Substitutions in a nanobody against a DUF2787 domain-containing protein, one step at a time

The target is a DUF2787 domain-containing protein from Aeromonadaceae.

Target sequence: MSNRDIALNWQGLSLPVSRQLAVCLTDLLNGHHPAWPQARAVTMNFRDPDYGPESGGFHPVEIRLQRQGNLWSLVYITDFSYVGMGDYAELAKEVDFDFSSQEGLVAYAHVVPLSELGEFYELWEGNFLTYLSLGVYAITVATG

Starting nanobody, numbered straight along the chain: EVQLVESGGGLVQAGGSLRLSCVASGITIDGRFIAWYRQPPGNERDWVATIYETFALYADSVKGRFTVSRDNAKNTLYLQMNSLEPEDTATYYCWDAQLQIWGQGTLVTVSS

The two are predicted to dock like this:
């Protein structure tokens, strides 16, 4: 048994983060076994290696967790996509759910209180969990 | 070729209503952010509303009066404008956030 069990702190969240996502994140933390108890933050990247501005594919997702005591808390969930056309396309934050600032970014530009994004978050999370179950992502988990 | 084509603009009395359409071709409107902007005469373009699936955001100036919706079968977005005021006079544009392309615009004139 190489893993110490890790618990995710759900208190004070302004979005309806599902139990399914919580289980997934907890399993990823335990399965990748960062340098415990030395790790204070973990960044998870979900990347479709075939995603590109012309080819399409599944948008990259980044999730950051921060440790406080025995509990890990969500810091942000970010979804990226290419913006622009052809050779000018650049990868940008399309959606950002920032639990530390309690702000959300929508459509690359609109910053709103996180509490206003509950319905959108449910749509987004449902799609993300579906894609995750289909195995479309190469997943990396890094400390720091 | 990707195009956005707005229609439904015209002259309306203050307090009236209009429904604008934005027909997309070359892309499907589902799974992407599409927005309505407006440009009052002599002014810059102002954001009005953004839609993604069933989710919409509105500028404070239009909340409660304007509603965006979509019909995926017709690949069309709608802007329902109620309780129109002279300050709503503008050319209205739809805009695709990902491709950063604009439609040609449709003029709305609200008279007192």
């Amino acid at each position: 048994m190489s893993n110490r069990d890790i618990a995710l702190n759900w208190q004070g969240l302004s979005l309806p983060v599902s139990r399914q996502l919580a289980v997934c994140l907890t399993d990823l933390l335990n399965g990748h076994h960062p340098a415990w108890p030395q790790a204070r933050a973990v960044t998870m990247n979900f990347r479709d290696p075939d995603y590109g501005p012309e080819s399409g594919g599944f948008h990259p997702v980044e999730i950051r967790l921060q440790r406080q005591g025995n509990l890990w808390s969500l810091v942000y969930i970010t979804d990226f996509s290419y913006v622009g056309m052809g050779d000018y396309a650049e990868l940008a934050k399309e959606v950002d759910f920032d639990f530390s600032s309690q702000e959300g970014l929508v459509a690359y530009a609109h910053v709103v209180p996180l509490s206003e994004l509950g319905e959108f978050y449910e749509l987004w999370e449902g799609n993300f969990l579906t894609y995750l179950s289909l195995g479309v992502y190469a997943i990396t988990v890094a400390t720091g | 070729e990707v195009q956005l084509v707005e229609s439904g603009g015209g002259l309306v009395q203050a307090g009236g209503s209009l429904r604008l359409s934005c027909v997309a071709s070359g892309i499907t409107i589902d799974g992407r952010f599409i927005a309505w902007y407006r440009q009052p005469p002599g002014n810059e373009r102002d954001w009005v509303a953004t839609i993604y699936e069933t989710f919409a955001l509105y500028a404070d100036s239009v909340k409660g009066r304007f509603t965006v919706s979509r019909d995926n079968a017709k690949n069309t977005l709608y802007l329902q404008m109620n309780s129109l005021e002279p300050e709503d006079t503008a050319t209205y544009y739809c805009w695709d956030a990902q491709l950063q392309i604009w439609g040609q615009g449709t003029l709305v004139t609200v008279s007192s």

Every structure and every effect on binding described here was computed, as a modelled interface and a score for it, and nothing was measured at the bench.

Step 1 combined L57V, in CDR2, with Q100F, in CDR3. By the score the pair was level with the template, so the template stayed as it was. The binder's Leu57 had rested on the target's Val112, and the shorter Val57 still did. Gln100 had lain against the target's Val83, but Phe100 found no lasting partner. Elsewhere, the binder's Tyr37 gained a hydrogen bond to the target's His110 and packed against it, while the binder's Tyr52 reached the target's Leu123. These gains may have offset the lost contact at Val83, though the pair cannot show what each substitution did alone.

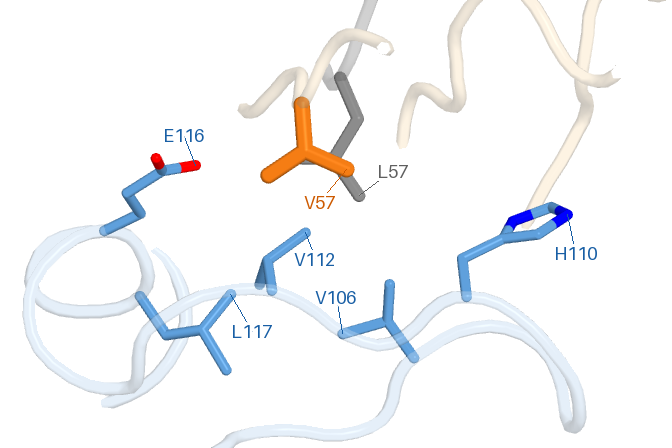
L57V in close-up, with the old side chain gray, the new one orange and the target's residues, including Val106, His110 and Val112, blue. Here and below, any dashes link polar atoms that lie close in one sampled model; the text counts only contacts that most of the models share.

Step 2 was L99E, in CDR3. It was inferior to the template by the score and was not kept. Leu99 had only grazed the target's Gly84 and Met85, and Glu99 did no more than that. The binder's Glu53 picked up a contact with the target's Leu123, while the binder's Gln100 lost its contact with Val83. A likely reason for the poorer result is that a negative charge was placed beside nonpolar Met85 with no opposite charge to pair with.

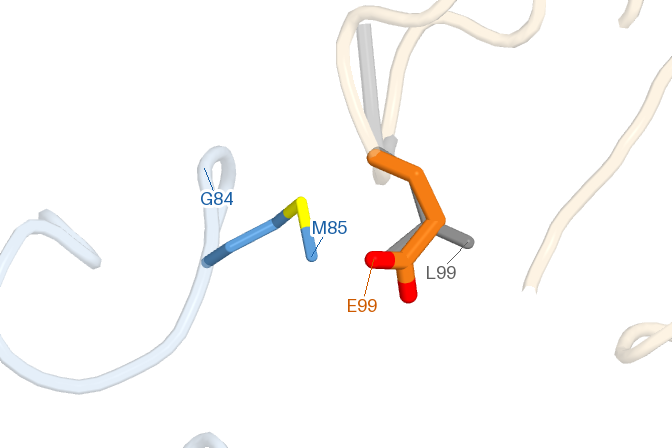
L99E in close-up, with the target's Gly84 and Met85.

Step 3 was I101M, further along CDR3. The score could not separate it from the template, which therefore did not change. Ile101 had leaned on the target's Met85, whereas Met101 held no steady contact with the target. Losing that contact at no visible cost suggests that it contributed little to the predicted binding.

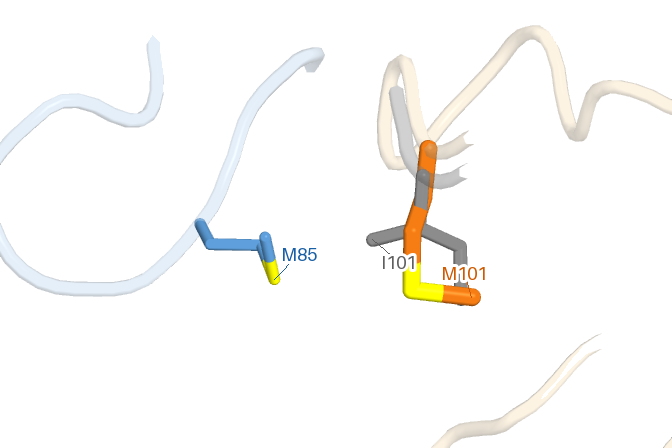
I101M in close-up, with the target's Met85.

Step 4 paired F33Y, in CDR1, with L57S, in CDR2. The result was far inferior by the score, and the template was kept. In the template, Phe33 was surrounded by the target's Glu94, Val95, Val106, Ala107 and Phe120, while Leu57 sat on Val112. With both substitutions in place, the model no longer gave a placement that could be trusted, so there are no new contacts to compare. Both changes add a hydroxyl group where the binder had been purely nonpolar, which probably suits these surroundings poorly. Which of the two did more harm cannot be read from this step.

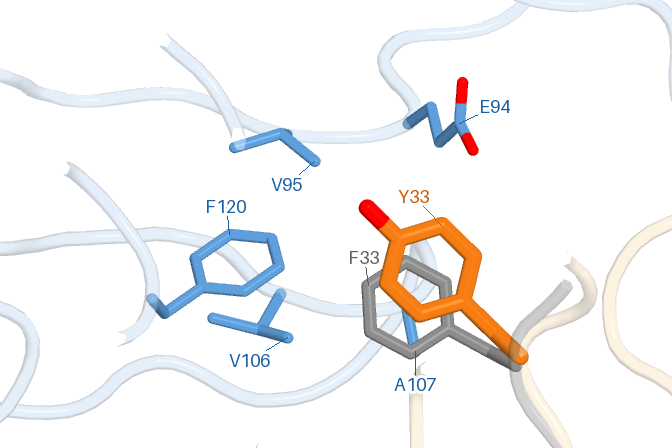
F33Y in close-up, with the target's Glu94, Val95, Val106, Ala107 and Phe120.

Step 5 made two changes in CDR2, E53L and F55A. By the score the double variant was inferior, and it was set aside. Leu53 did settle on the target's Leu123, which Glu53 had only brushed. Phe55 had covered the target's Leu117 and Phe120; Ala55 kept Phe120, lost Leu117 and touched Glu119. The binder's Thr50 lost its hydrogen bond to His110, although Tyr37 gained one to the same residue, and the binder's Asp60 ended up near the like-charged Glu116 of the target. The loss of a large aromatic side chain at position 55 may well have outweighed the gain at 53, but the two were not tested apart.

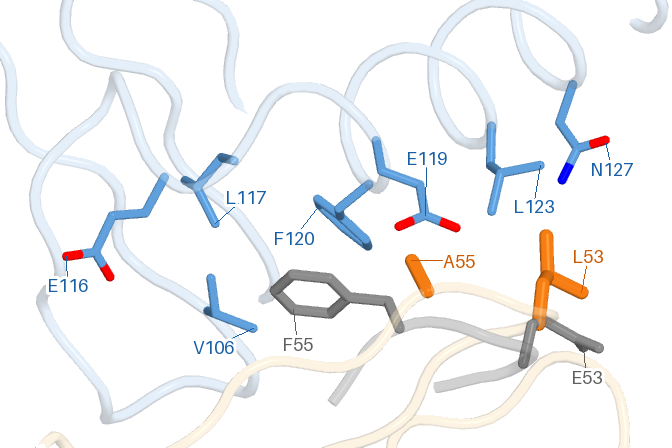
F55A and E53L in close-up, with target residues including Leu117, Glu119, Phe120 and Leu123.

Step 6 returned to position 99 with L99D. This too was inferior by the score, and the template stood. Leu99 had lightly touched Gly84 and Met85, and the shorter Asp99 kept only a slight touch on Met85. As with glutamate at this position, the probable problem is an unpaired negative charge next to a nonpolar side chain.

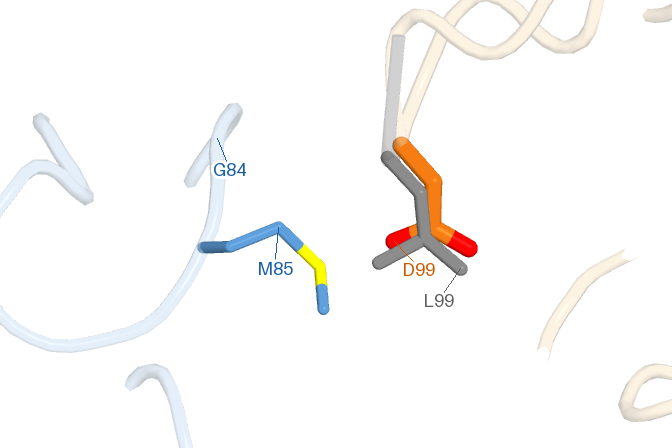
L99D in close-up, with the target's Gly84 and Met85.

Step 7 was F33L, in CDR1. It proved far inferior by the score, so Phe33 stayed. The phenylalanine had touched five target residues: Glu94, Val95, Val106, Ala107 and Phe120. With leucine, the modelled complex was too uncertain for its contacts to be read. Leucine is nonpolar as well, so greasiness alone does not seem to be enough here; the size and flat aromatic ring of phenylalanine probably matter.

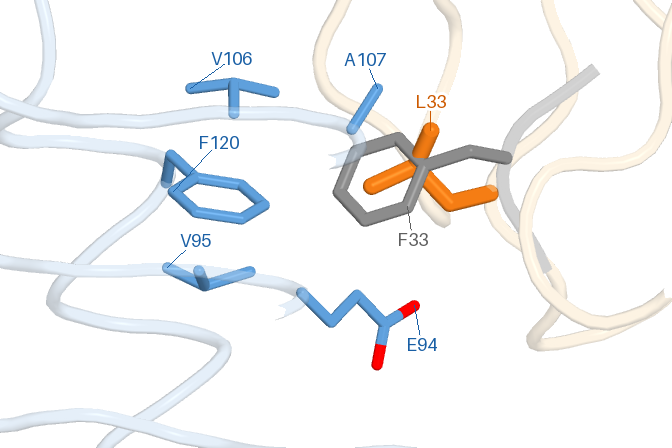
F33L in close-up, with the target's Glu94, Val95, Val106, Ala107 and Phe120.

Step 8 changed two neighbours in CDR3, Q98T and L99M. Together they were inferior by the score, and neither was carried forward. In the template, the backbone of Gln98 formed a hydrogen bond with the backbone of the target's Gly84. Thr98 lost that bond and made only glancing contact with Tyr82, Val83, Gly84 and Tyr108. Met99 touched Gly84 and Met85 as lightly as Leu99 had. The missing backbone bond is the most visible difference and a plausible cause, though the two substitutions were not separated.

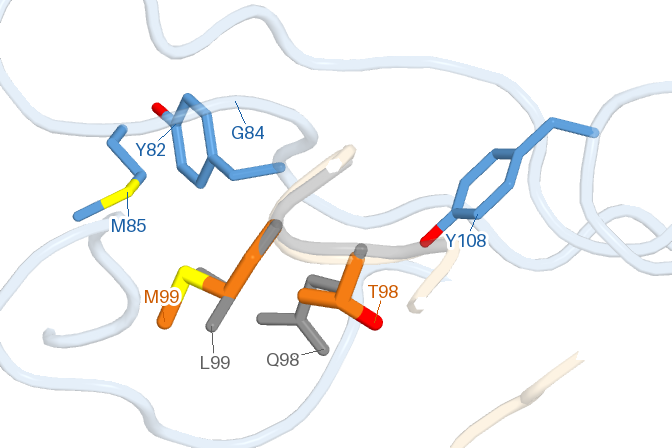
Q98T and L99M in close-up, with the target's Tyr82, Gly84, Met85 and Tyr108.

Step 9 combined G31F, in CDR1, with Y52W, in CDR2. The pair was superior by the score and became the new template. Gly31, which has no side chain, had made no steady contact, while Phe31 lay against the target's Asn127. Tyr52 had rested on Phe120, and Trp52 covered both Phe120 and Leu123. More aromatic surface over this part of the target probably helped, but the step does not say how the credit divides between the two.

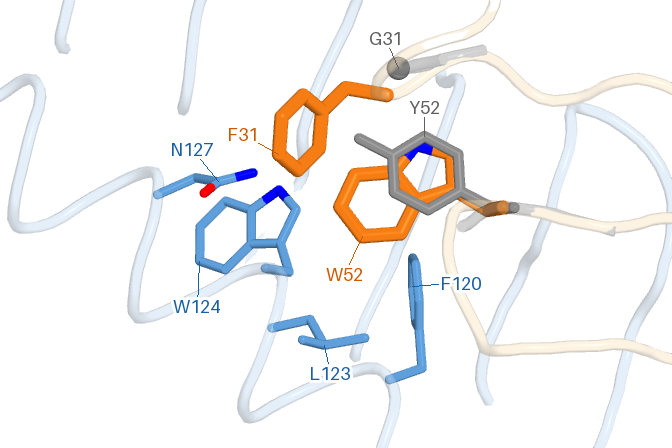
Y52W and G31F in close-up, with the target's Phe120, Leu123, Trp124 and Asn127.

Step 10 tested F33Y by itself, on the template that now carried Phe31 and Trp52. It was far inferior by the score, and Phe33 was retained. This time the contacts could be read, and they do not look poor. Tyr33 formed a hydrogen bond to the target's Glu94 and still packed against Glu94, Val106, Ala107 and Phe120, missing only Val95. The binder's Lys63 also gained a salt bridge with Glu116, while the binder's Leu57 lost its contact with His110. The contacts do not account for so large a drop. One possibility is that the added hydroxyl is costly to bury among mostly nonpolar neighbours.

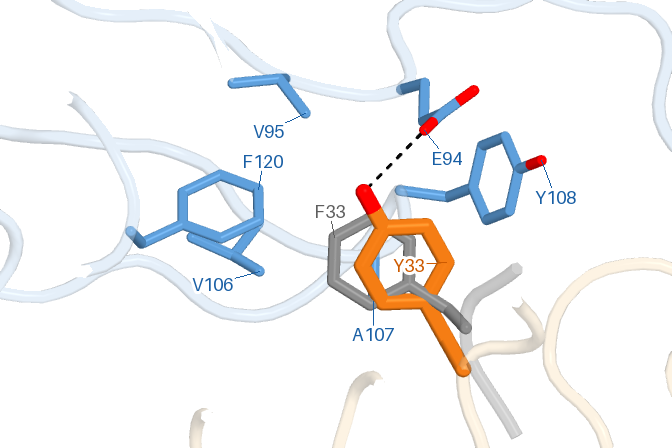
F33Y in close-up, with target residues including Glu94, Val95, Val106, Ala107 and Phe120.

Step 11 was Q98A, in CDR3. It was superior by the score, and the template took it on. Ala98 kept the backbone-to-backbone hydrogen bond with Gly84 that Gln98 had made, and no other contact changed. The contacts therefore do not explain the gain directly. The glutamine's polar side chain had no steady partner on the target, so trimming it may simply have removed a group that was costly to bury.

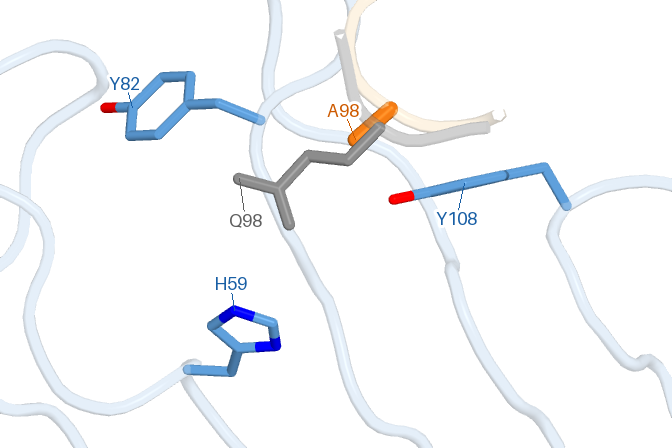
Q98A in close-up, with the target's His59, Tyr82 and Tyr108.

Step 12 joined F31Y, in CDR1, to L99N, in CDR3. The score rated the pair inferior, and the template was unchanged. Phe31 had lain against Asn127, which Tyr31 only skimmed. Leu99 had rested on Met85, and Asn99 still did. Both substitutions add polarity, and the weaker contact at Asn127 may have contributed, but the fault cannot be assigned to either one.

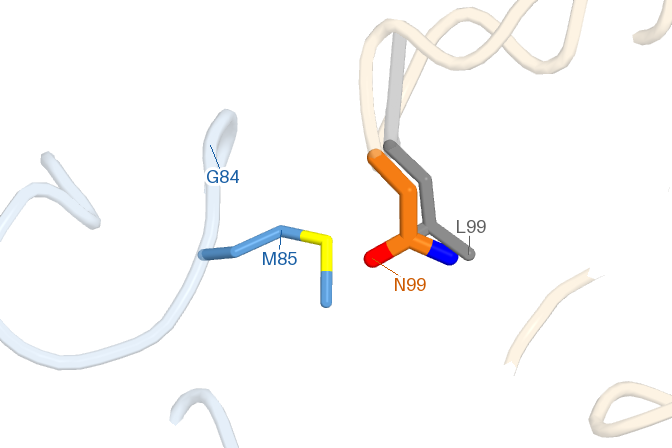
L99N in close-up, with the target's Gly84 and Met85.

Step 13 made two CDR2 changes, T54V and L57Q. The outcome was far inferior by the score, and the template held. Thr54 had only skirted the target's Glu119 and Leu123, whereas Leu57 was in firm contact with Val106, His110 and Val112. The variant's modelled placement was too unsure to give contacts for either new residue. Putting a polar amide where leucine met two valines is a reasonable suspect, though T54V was never tried without it.

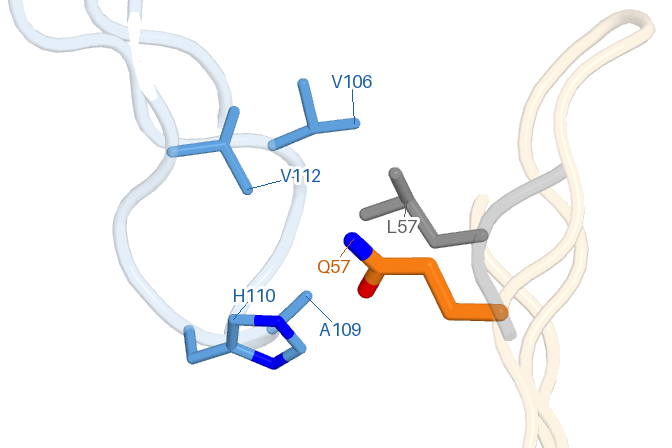
L57Q in close-up, with the target's Val106, Ala109, His110 and Val112.

Step 14 was T50S, in CDR2. It was inferior by the score, and Thr50 remained. The threonine had made a hydrogen bond to His110, while Ser50 merely grazed that residue. Serine also carries a hydroxyl, so the ability to form the bond was not removed; perhaps the smaller side chain, lacking threonine's methyl group, was held less firmly in place.

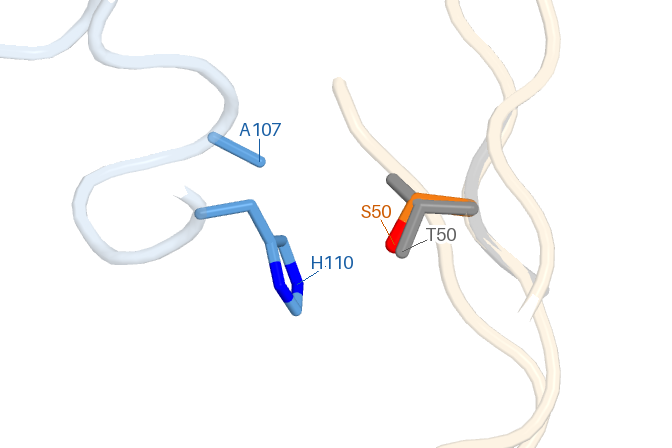
T50S in close-up, with the target's Ala107 and His110.

Step 15 was F55W, also in CDR2. The score placed it as superior, and Trp55 entered the template. Phe55 had covered Leu117 and Phe120; Trp55 kept both and added Val106 and Glu119. The binder's Trp52 also gained the target's Trp124, while Leu57 gave up Val106. The larger aromatic surface is the likely source of the predicted gain.

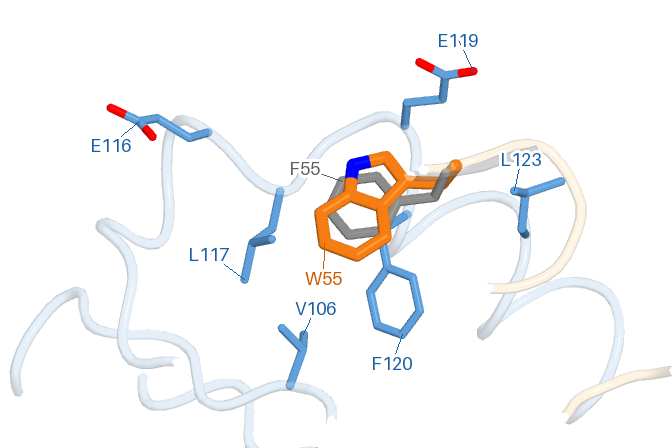
F55W in close-up, with target residues including Val106, Leu117, Glu119 and Phe120.

Step 16 was W52Y, which put tyrosine back at position 52 in CDR2. It was inferior by the score, so Trp52 stayed. The tryptophan had spanned Phe120, Leu123 and Trp124, and Tyr52 kept only Phe120. Tyrosine's smaller ring probably covers too little of this nonpolar patch.

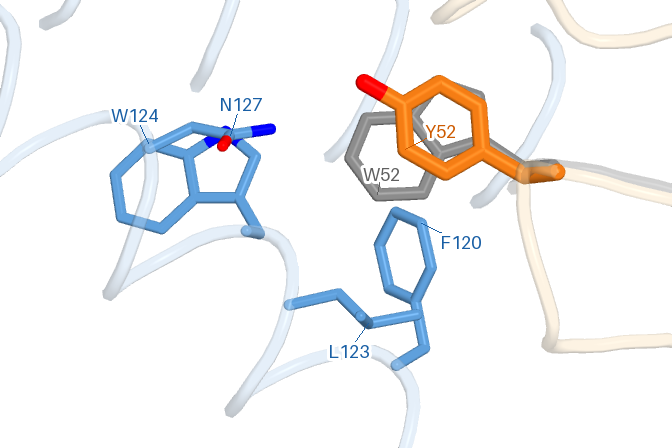
W52Y in close-up, with the target's Phe120, Leu123, Trp124 and Asn127.

The best design overall was therefore the template left by step 15, which carries G31F, Y52W, F55W and Q98A. It was far superior to the starting nanobody by the score, and its predicted interface is a confident one.

Final sequence: EVQLVESGGGLVQAGGSLRLSCVASGITIDFRFIAWYRQPPGNERDWVATIWETWALYADSVKGRFTVSRDNAKNTLYLQMNSLEPEDTATYYCWDAALQIWGQGTLVTVSS

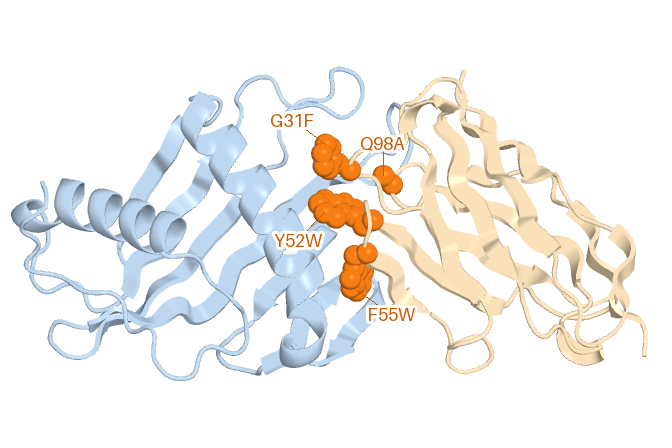
The whole final complex, with the target in pale blue, the binder in pale orange and the side chains that differ from the start as orange spheres.

For this target, the predictions favor a binder with broad aromatic side chains over the patch formed by Leu117, Phe120, Leu123 and Trp124. Tryptophan did best at both 52 and 55. Position 33 asks for phenylalanine itself, since leucine and tyrosine each fell far behind when tried alone. At 57 an aliphatic side chain looks wise beside Val112: valine was tolerated, while serine and glutamine appeared only in pairs that did badly. Threonine at 50 is worth keeping for its hydrogen bond to His110. In CDR3, position 98 should keep its backbone bond to Gly84, and a small alanine serves well there. Leucine remains the best choice at 99, where the acidic residues lost out, as did the pairs containing methionine or asparagine. Position 101 seems forgiving. Phenylalanine at 31 is a sensible but provisional choice, because it was never tested by itself. Above all, the predictions advise against unpaired negative charge near Met85 and against added polarity around Phe33.